Mutations in a nanobody designed against the transcriptional antiterminator Rof

The starting design is a 126-residue nanobody that sits against the strands of Rof, a transcriptional antiterminator from Gammaproteobacteria, mainly through its CDR2 and CDR3 loops. All structures and binding outcomes here are computed, and none is measured.

Target sequence: MTDRPDNDDYRPISCERYAELELHIMHARRLRVAWRTPQGQHIDTLIPEDLHTRDGAEYLVARNRLGEAFIIRLDQLQRFRPL

Starting nanobody: QVQLVESGGGLVQAGGSLRLSCAVSGRISSGNALGWFRQAPGKEREFVATIVQMLGLTLYADSVKGRFTISRDTAKNMVFLQMNSLKIEDTALYYCAVLNVSPGTFTVSASRAGYWGQGTQVTVSS

This is the structural model for those sequences.
Amino acid sequence: MTDRPDNDDYRPISCERYAELELHIMHARRLRVAWRTPQGQHIDTLIPEDLHTRDGAEYLVARNRLGEAFIIRLDQLQRFRPL
Amino acid sequence: QVQLVESGGGLVQAGGSLRLSCAVSGRISSGNALGWFRQAPGKEREFVATIVQMLGLTLYADSVKGRFTISRDTAKNMVFLQMNSLKIEDTALYYCAVLNVSPGTFTVSASRAGYWGQGTQVTVSS
């Protein structure tokens, strides 16, 4: 049994959206982020910290104001906007 | 069923080091993350460190970056927290946890813990 994710269904986001995230990370901008998982809709205010690539998929590493970490596969992001 | 048993806590002078251990019994899915949380008296339980094996990531709370290191011995089914340069504010009850995650998204928060240990006390004196 392998420890790596099966990312065959991953679809990259647009280059424009990726570049927006890079700028927000660089400026440590607080974002209102909505994302969807099989468990439903999630919304929080996050400070984006990094973009991470593993096994053919891309992830946003971010934190809320309580210091809780979120690692979100980019194709699960619905919307994000700076506050 | 999964059980977590922490050990290695104790009393230590500021600037000192401790190594916490967490023995994990039972089976946990490869999609789970393992982590450490802590709770000081009168405060909410807060995130300290996590290891997300399937992503090759370790994450730390800002307050412990550079001082604490999380690691895992998969063969022994153990998780460790090496704590260096300890400060009085690191005094807390430290918990090991198994975090339930969604496919493609990992949330590292106390609300996502499926299993907790009973905790090991770390007390840092001046």
């Amino acid at each position: 049994m392998t420890d790596r994710p099966d990312n065959d269904d991953y679809r990259p986001i647009s280059c424009e959206r990726y570049a927006e995230l890079e700028l927000h990370i660089m400026h440590a901008r607080r974002l209102r982020v909505a994302w969807r998982t099989p468990q439903g809709q999630h919304i929080d205010t996050l400070i984006p910290e990094d973009l991470h690539t593993r096994d053919g998929a891309e992830y946003l590493v971010a934190r809320n104001r309580l210091g809780e970490a979120f690692i979100i596969r980019l194709d699960q992001l619905q919307r994000f906007r700076p506050l | 069923q999964v059980q977590l048993v922490e050990s290695g806590g104790g009393l230590v002078q500021a600037g000192g080091s401790l190594r916490l251990s967490c023995a994990v019994s039972g089976r946990i899915s490869s999609g789970n993350a393992l982590g450490w949380f802590r709770q000081a008296p009168g405060k909410e339980r807060e995130f300290v460190a996590t290891i997300v094996q399937m992503l090759g990531l370790t994450l730390y709370a800002d307050s412990v970056k550079g001082r604490f290191t999380i690691s895992r011995d998969t063969a022994k089914n153990m998780v460790f927290l090496q704590m260096n340069s300890l400060k009085i504010e690191d005094t807390a009850l430290y918990y090991c946890a198994v975090l339930n995650v969604s496919p493609g998204t990992f949330t590292v928060s106390a609300s996502r813990a499926g299993y907790w240990g009973q905790g090991t006390q770390v007390t840092v004196s001046s």

Numbering runs sequentially along each chain and follows no antibody scheme. In CDR2, L55, L57 and L59 cover a patch formed by target H52, Y59, V61 and I71. In CDR3, the backbones of G104, F106 and V108 hydrogen-bond to those of target R73, I71 and A69. Each variant is made from the parent, the best design so far, and compared with it. Its mutations are kept only if it becomes the new parent.

The first variant changes L to I at position 55 and L to S at position 57. L55 rests on target Y59 and I71 and makes backbone hydrogen bonds to H52 and R54, while L57 lies against target H52 and I71. Modelled binding moves sharply downward, and no reliable complex emerges. Earlier branching at 55 and lost nonpolar surface at 57 could each disturb the patch.

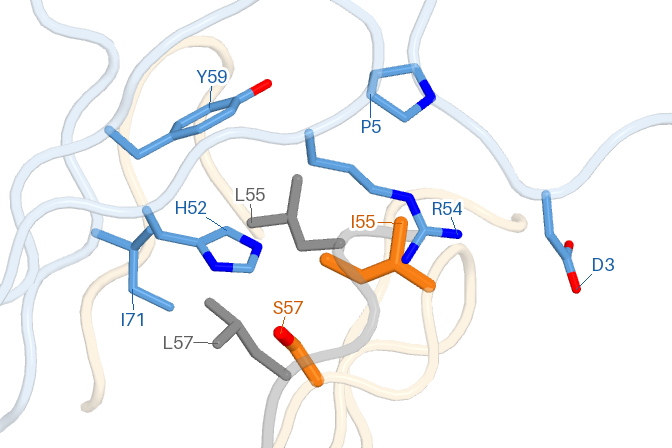
L to I at 55 and L to S at 57, overlaid on the parent's pose near target H52, Y59 and I71, with old side chains gray, new ones orange and target residues blue. Throughout, dashed lines are the polar contacts of just the one model drawn; the discussion ignores those that don't recur across predictions.

Next come G to R at position 56, which grazes target R54, and F to W at position 106, which lies on target I71. The prediction is a large gain, and this variant becomes the parent. W106 keeps the backbone bond to I71 and also reaches target Y59, R56 lies against target R54 despite their like charges, and binder K65 gains a salt bridge to target E49. The larger ring plausibly fills the patch better, although either mutation could be responsible.

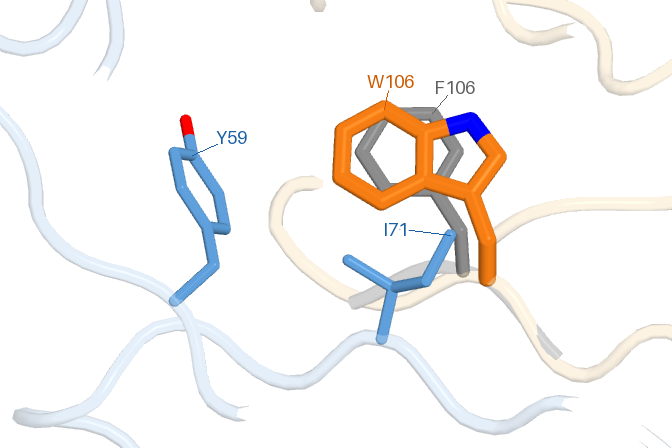
F to W at 106, with target Y59 and I71.

L to S at position 57 is then paired with S to N at position 102. L57 contacts target H52 and I71, and S102 touches target T37 and hydrogen-bonds to Q39. Predicted binding is far weaker than the parent's, with no dependable pose. Both variants with serine at 57 behave this way, suggesting that it is too small and polar for the site.

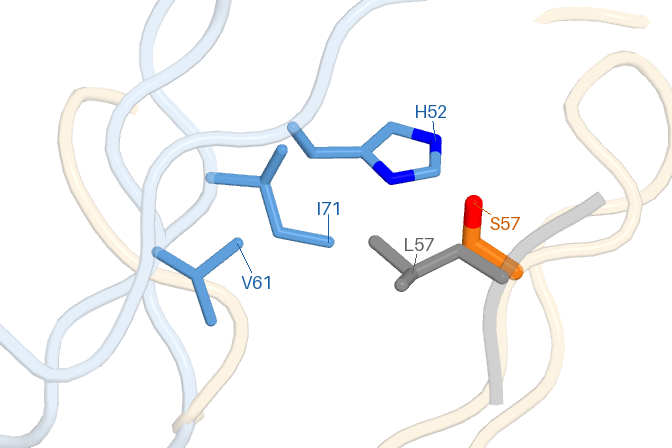
L to S at 57, overlaid on the parent's pose near target H52, V61 and I71.

Another variant carries S to R at position 30 and L to Q at position 59. S30, in CDR1, hydrogen-bonds to the backbone of target D3, and L59 covers target V61 and I71. The modelled association deteriorates severely, leaving the placement uncertain. An amide is probably a poor partner for two aliphatic side chains, though the arginine may also contribute.

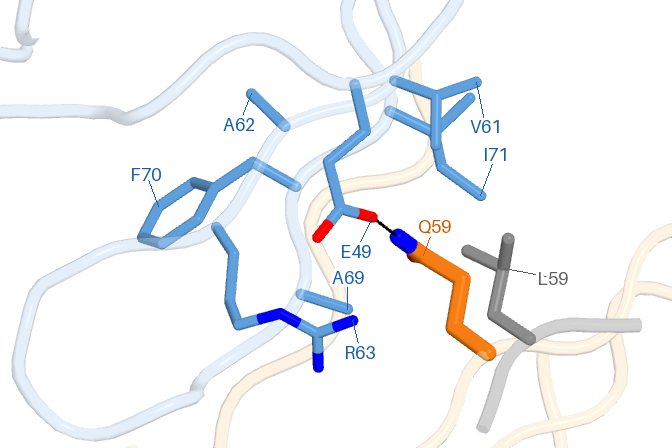
L to Q at 59, with target V61, A69 and I71.

In CDR3, P to D at position 103 accompanies G to A at position 104. P103 touches target P38 and makes a backbone hydrogen bond to Q76, while G104 pairs with the target R73 backbone. The computed verdict is detrimental. A104 keeps its pairing and adds contact with R73, but D103 lacks the Q76 bond, and the salt bridge to target E49 disappears. The loop may fit less well with these side chains.

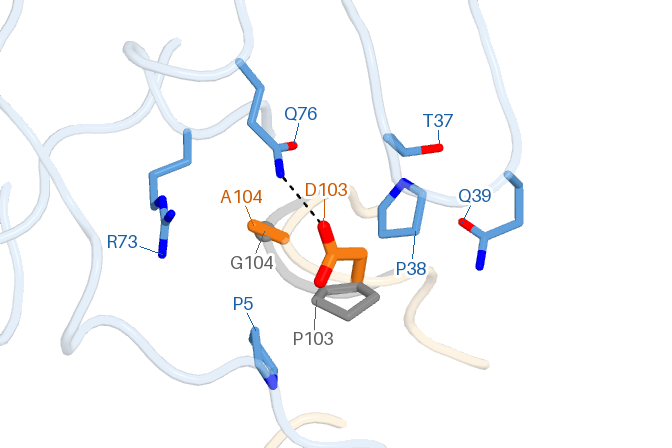
P to D at 103 and G to A at 104, with target P38, R73 and Q76.

Further along, the mutations are V to I at position 108, which pairs with and rests on target A69, and S to G at position 109, which touches target E68. The model leaves affinity about where it was, so the parent stays. I108 preserves the A69 contacts. G109 hardly reaches E68, but binder S111 now hydrogen-bonds to it, perhaps compensating.

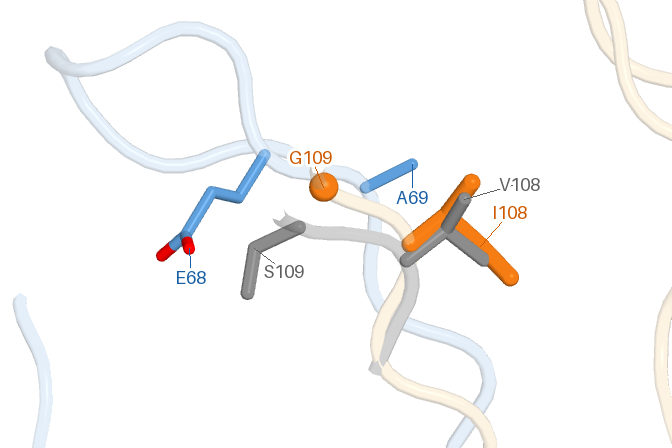
V to I at 108 and S to G at 109, with target E68 and A69.

The following variant has L to K at position 59, over target V61 and I71, and P to W at position 103, beside target P38 and Q76. Predicted binding falls steeply, and the model cannot settle on a complex. As with glutamine, a polar group at 59 likely suits the nonpolar surface poorly, and tryptophan may also crowd the CDR3 loop.

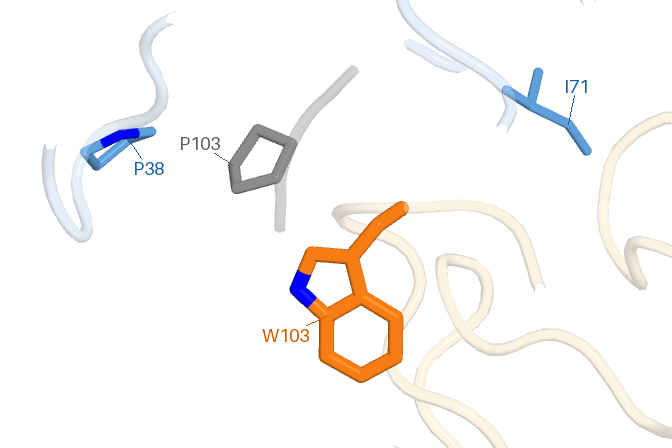
P to W at 103, overlaid on the parent's pose near target P38 and I71.

L to I at position 57, against target H52 and I71, is combined with S to Q at position 109, against target E68. The predicted result is a loss. Both new residues keep those partners, but binder L55 shifts its backbone bond from target H52 to R54, and R56 leaves R54 for a salt bridge with target D55. This rearrangement hints that side-chain shape at 57 helps position CDR2.

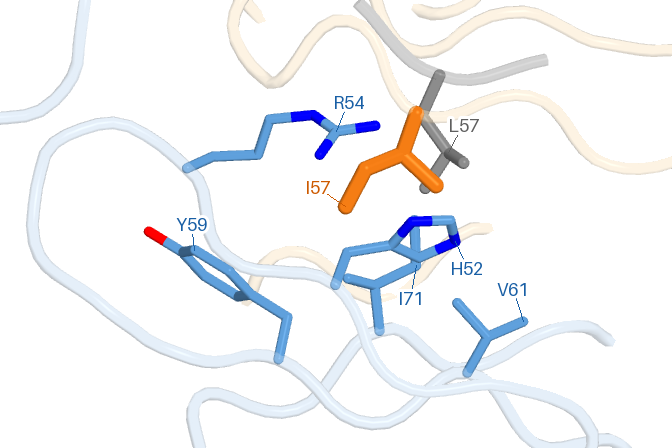
L to I at 57, with target H52, R54 and I71.

Next are S to A at position 30, whose serine hydrogen-bonds to the target D3 backbone, and S to L at position 109, next to target E68. Computed binding strength is far below the parent's. A30 still touches D3 but without the bond, L109 stays on E68, and binder T105 loses target T37. The missing hydroxyl and a greasy group beside a carboxylate are both possible causes.

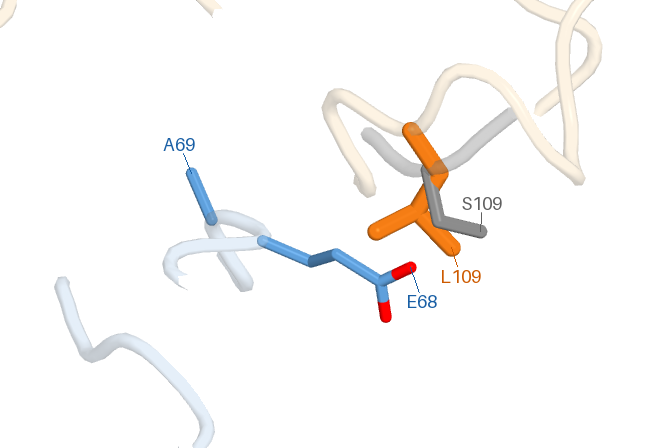
S to L at 109, with target E68 and A69.

A further variant takes L to K at position 55 and T to V at position 107. In this parent L55 lies on target R54 and Y59 with a backbone bond to H52, and T107 contacts target F70. The predicted association worsens greatly, and no trustworthy pose remains. Valine is close to threonine in shape, so the likelier cause is a positive charge placed beside target R54.

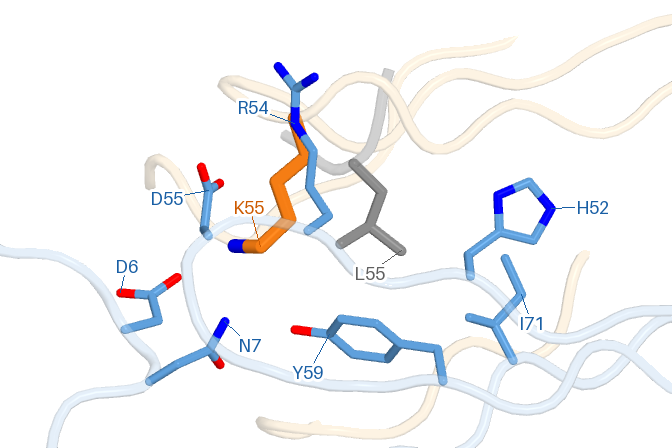
L to K at 55, with target H52, R54 and Y59.

The mutations T to L at position 105 and T to D at position 107 follow. T105 touches target T37 and hydrogen-bonds to Q76, and T107 lies on target F70. The model judges the pair strongly detrimental. L105 keeps T37 but not the Q76 bond, D107 remains on F70, and binder S102 and P103 lose target T37 and P38. A carboxylate against an aromatic ring is probably unfavorable, and leucine may displace the loop.

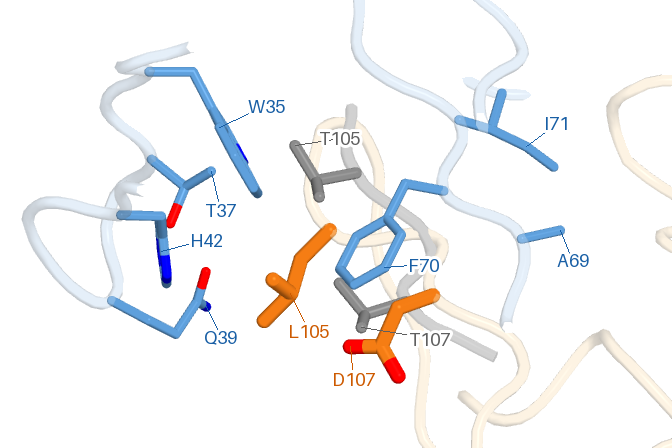
T to L at 105 and T to D at 107, with target W35, T37 and F70.

In CDR2, R to Y at position 56, against target R54, joins L to I at position 57, against target H52 and I71. The model puts affinity much lower than before. Y56 scarcely meets R54, and although I57 keeps its partners, the backbone bond of binder L55 again moves from target H52 to R54. Both variants with I57 show this shift, which points to the isoleucine as its source.

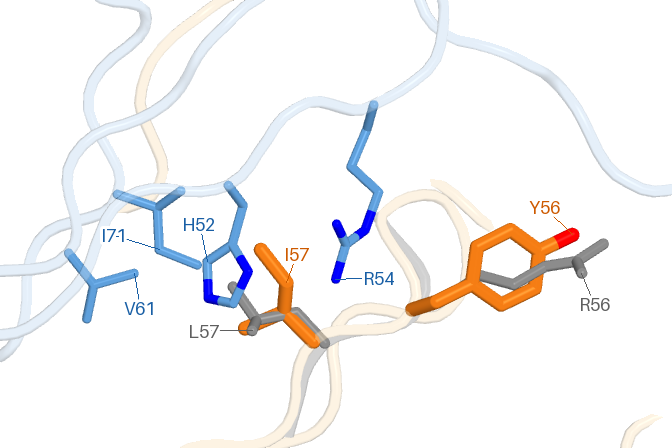
R to Y at 56 and L to I at 57, with target H52, R54 and I71.

The next pair is V to F at position 52, which only brushes target I71, and S to Y at position 109, beside target E68. Modelled binding drops a long way. F52 now rests on I71 and Y109 reaches target F70 as well as E68, but binder L59 loses I71. The new ring at 52 may take over a contact that leucine makes better.

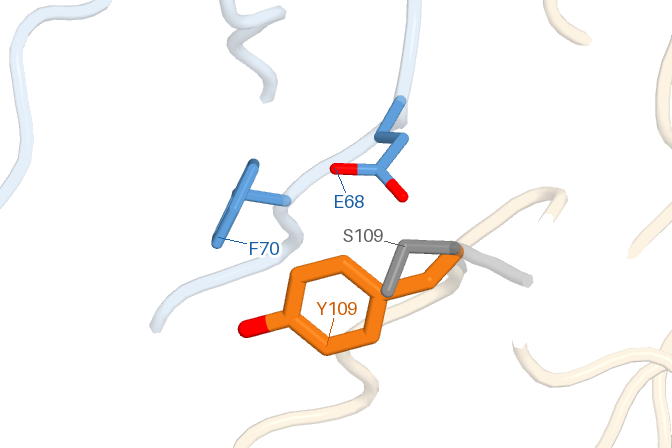
S to Y at 109, with target E68 and F70.

R to W at position 56 and S to F at position 109 replace the residues touching target R54 and E68, respectively. The prediction is a large loss. Both rings keep those contacts, while binder L55 loses target R54, S102 loses target T37, and the salt bridge to target E49 goes. Bulk at these sites may unsettle neighboring contacts.

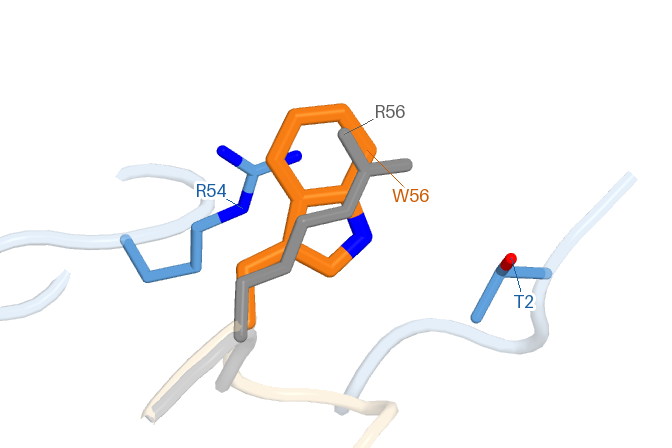
R to W at 56, with target T2 and R54.

Another variant combines P to G at position 103, next to target P38 and Q76, with V to I at position 108, on target A69. Predicted binding is stronger, and this becomes the parent. I108 keeps the A69 contacts and G103 makes little contact itself. Binder V101 gains target P5, and T105 gains target I72 while losing its Q76 bond. A more flexible loop may settle closer, though neither mutation is tested alone.

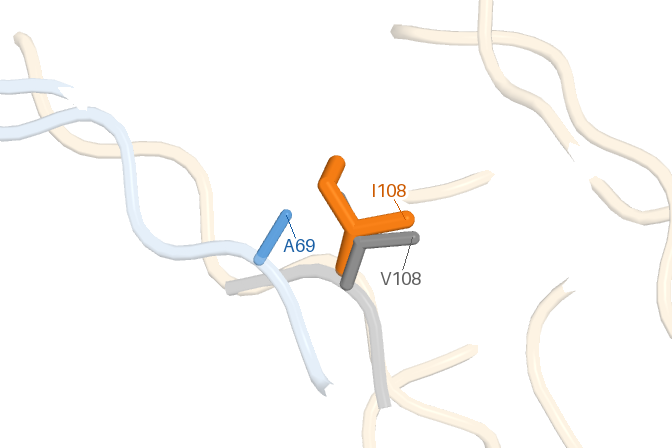
V to I at 108, with target A69.

L to R at position 55, on target H52, R54 and Y59, is then tried with S to A at position 109, on target E68. The computed association deteriorates sharply, with no credible pose. Since even glycine at 109 is tolerated in an earlier variant, suspicion falls on the charge at 55, as it does with lysine.

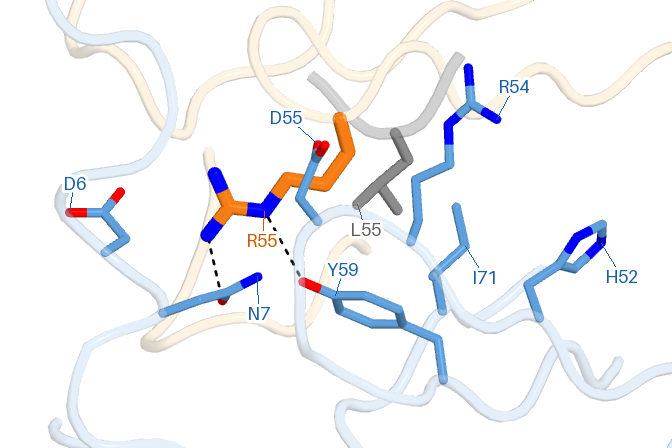
L to R at 55, with target H52, R54 and Y59.

Next come R to K at position 27, which has no consistent target contact, and S to Y at position 102, which hydrogen-bonds to target Q39. The modelled effect is negligible, and the parent is retained. K27 grazes target M1, Y102 lies on target T37 and Q39, and binder G103 and T105 bond to target Q76. These contacts may simply offset the lost Q39 bond.

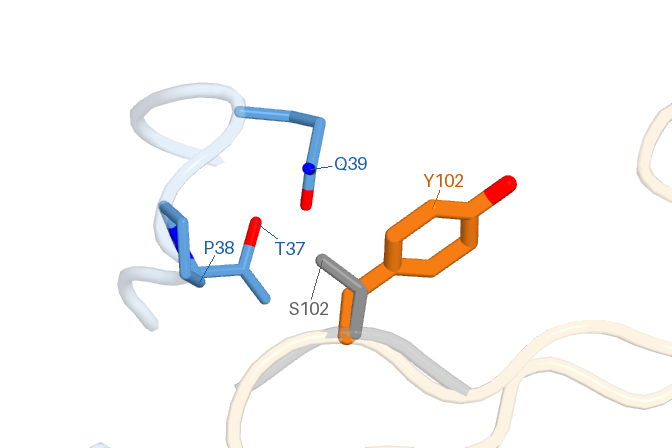
S to Y at 102, with target T37, P38 and Q39.

V to H at position 101, on target P5, is paired with I back to V at position 108, on target A69. The model suggests lower affinity than before. V108 keeps the A69 contacts, H101 hydrogen-bonds to the target D3 backbone, and new bonds form to target T37 and Q76, but binder G104 no longer pairs with target R73. The added bonds apparently do not repay the lost backbone pairing and P5 contact.

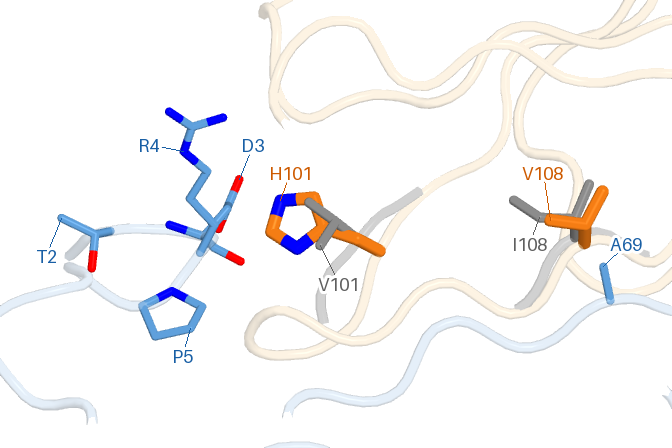
V to H at 101 and I to V at 108, with target D3, P5 and A69.

The mutations S to N at position 102 and T to V at position 105 replace a serine bonded to target Q39 and a threonine touching target T37 and I72. Predicted binding moves upward, making this the parent. N102 gives up the Q39 bond and rests on T37, while V105 contacts target W35, T37, I72 and Q76. Exchanging a hydroxyl for a methyl plausibly suits this largely nonpolar niche, although asparagine may share the credit.

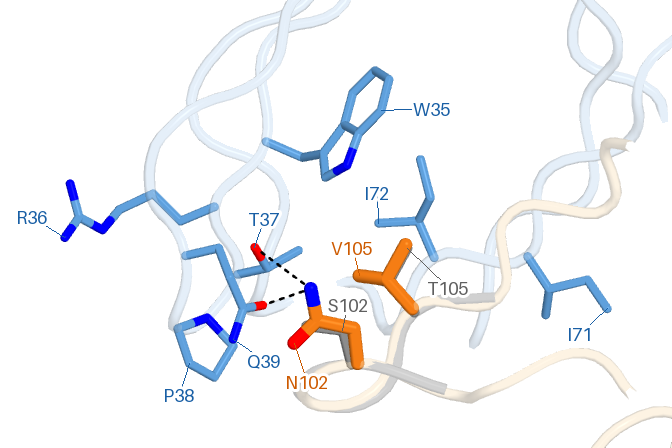
S to N at 102 and T to V at 105, with target W35, T37 and I72.

This last variant is the best overall, with a confidently modelled interface and predicted binding far better than at the start. It carries R56, N102, G103, V105, W106 and I108.

Final nanobody: QVQLVESGGGLVQAGGSLRLSCAVSGRISSGNALGWFRQAPGKEREFVATIVQMLRLTLYADSVKGRFTISRDTAKNMVFLQMNSLKIEDTALYYCAVLNVNGGVWTISASRAGYWGQGTQVTVSS

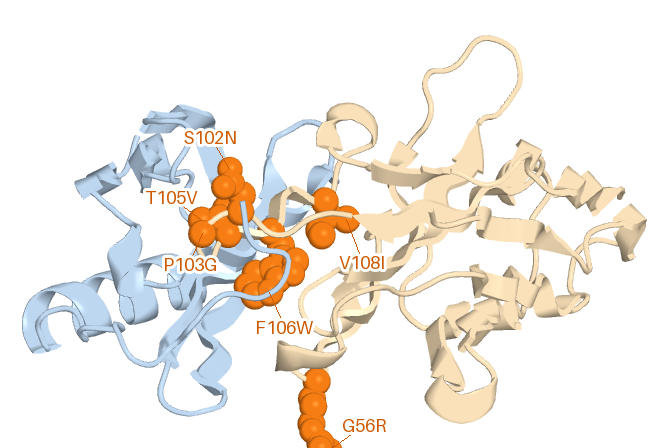
The final complex, with the target pale blue, the binder pale orange and side chains that differ from the start as orange spheres.

The predictions favor a binder that covers the target's H52, Y59, V61 and I71 patch with leucines at 55, 57 and 59 and tryptophan at 106, while the backbone at 104, 106 and 108 pairs with target R73, I71 and A69. They also favor glycine at 103, nonpolar beta-branched residues at 101, 105 and 108, arginine over aromatics at 56, and a small residue at 109, whereas 102 accepts varied side chains. Because mutations come in pairs, each individual preference is an inference. The features to avoid are polar or charged groups in place of the CDR2 leucines, isoleucine at 55 or 57, an acid against target F70, bulk at 52 or 109, and new hydrogen bonds gained at the expense of backbone pairing.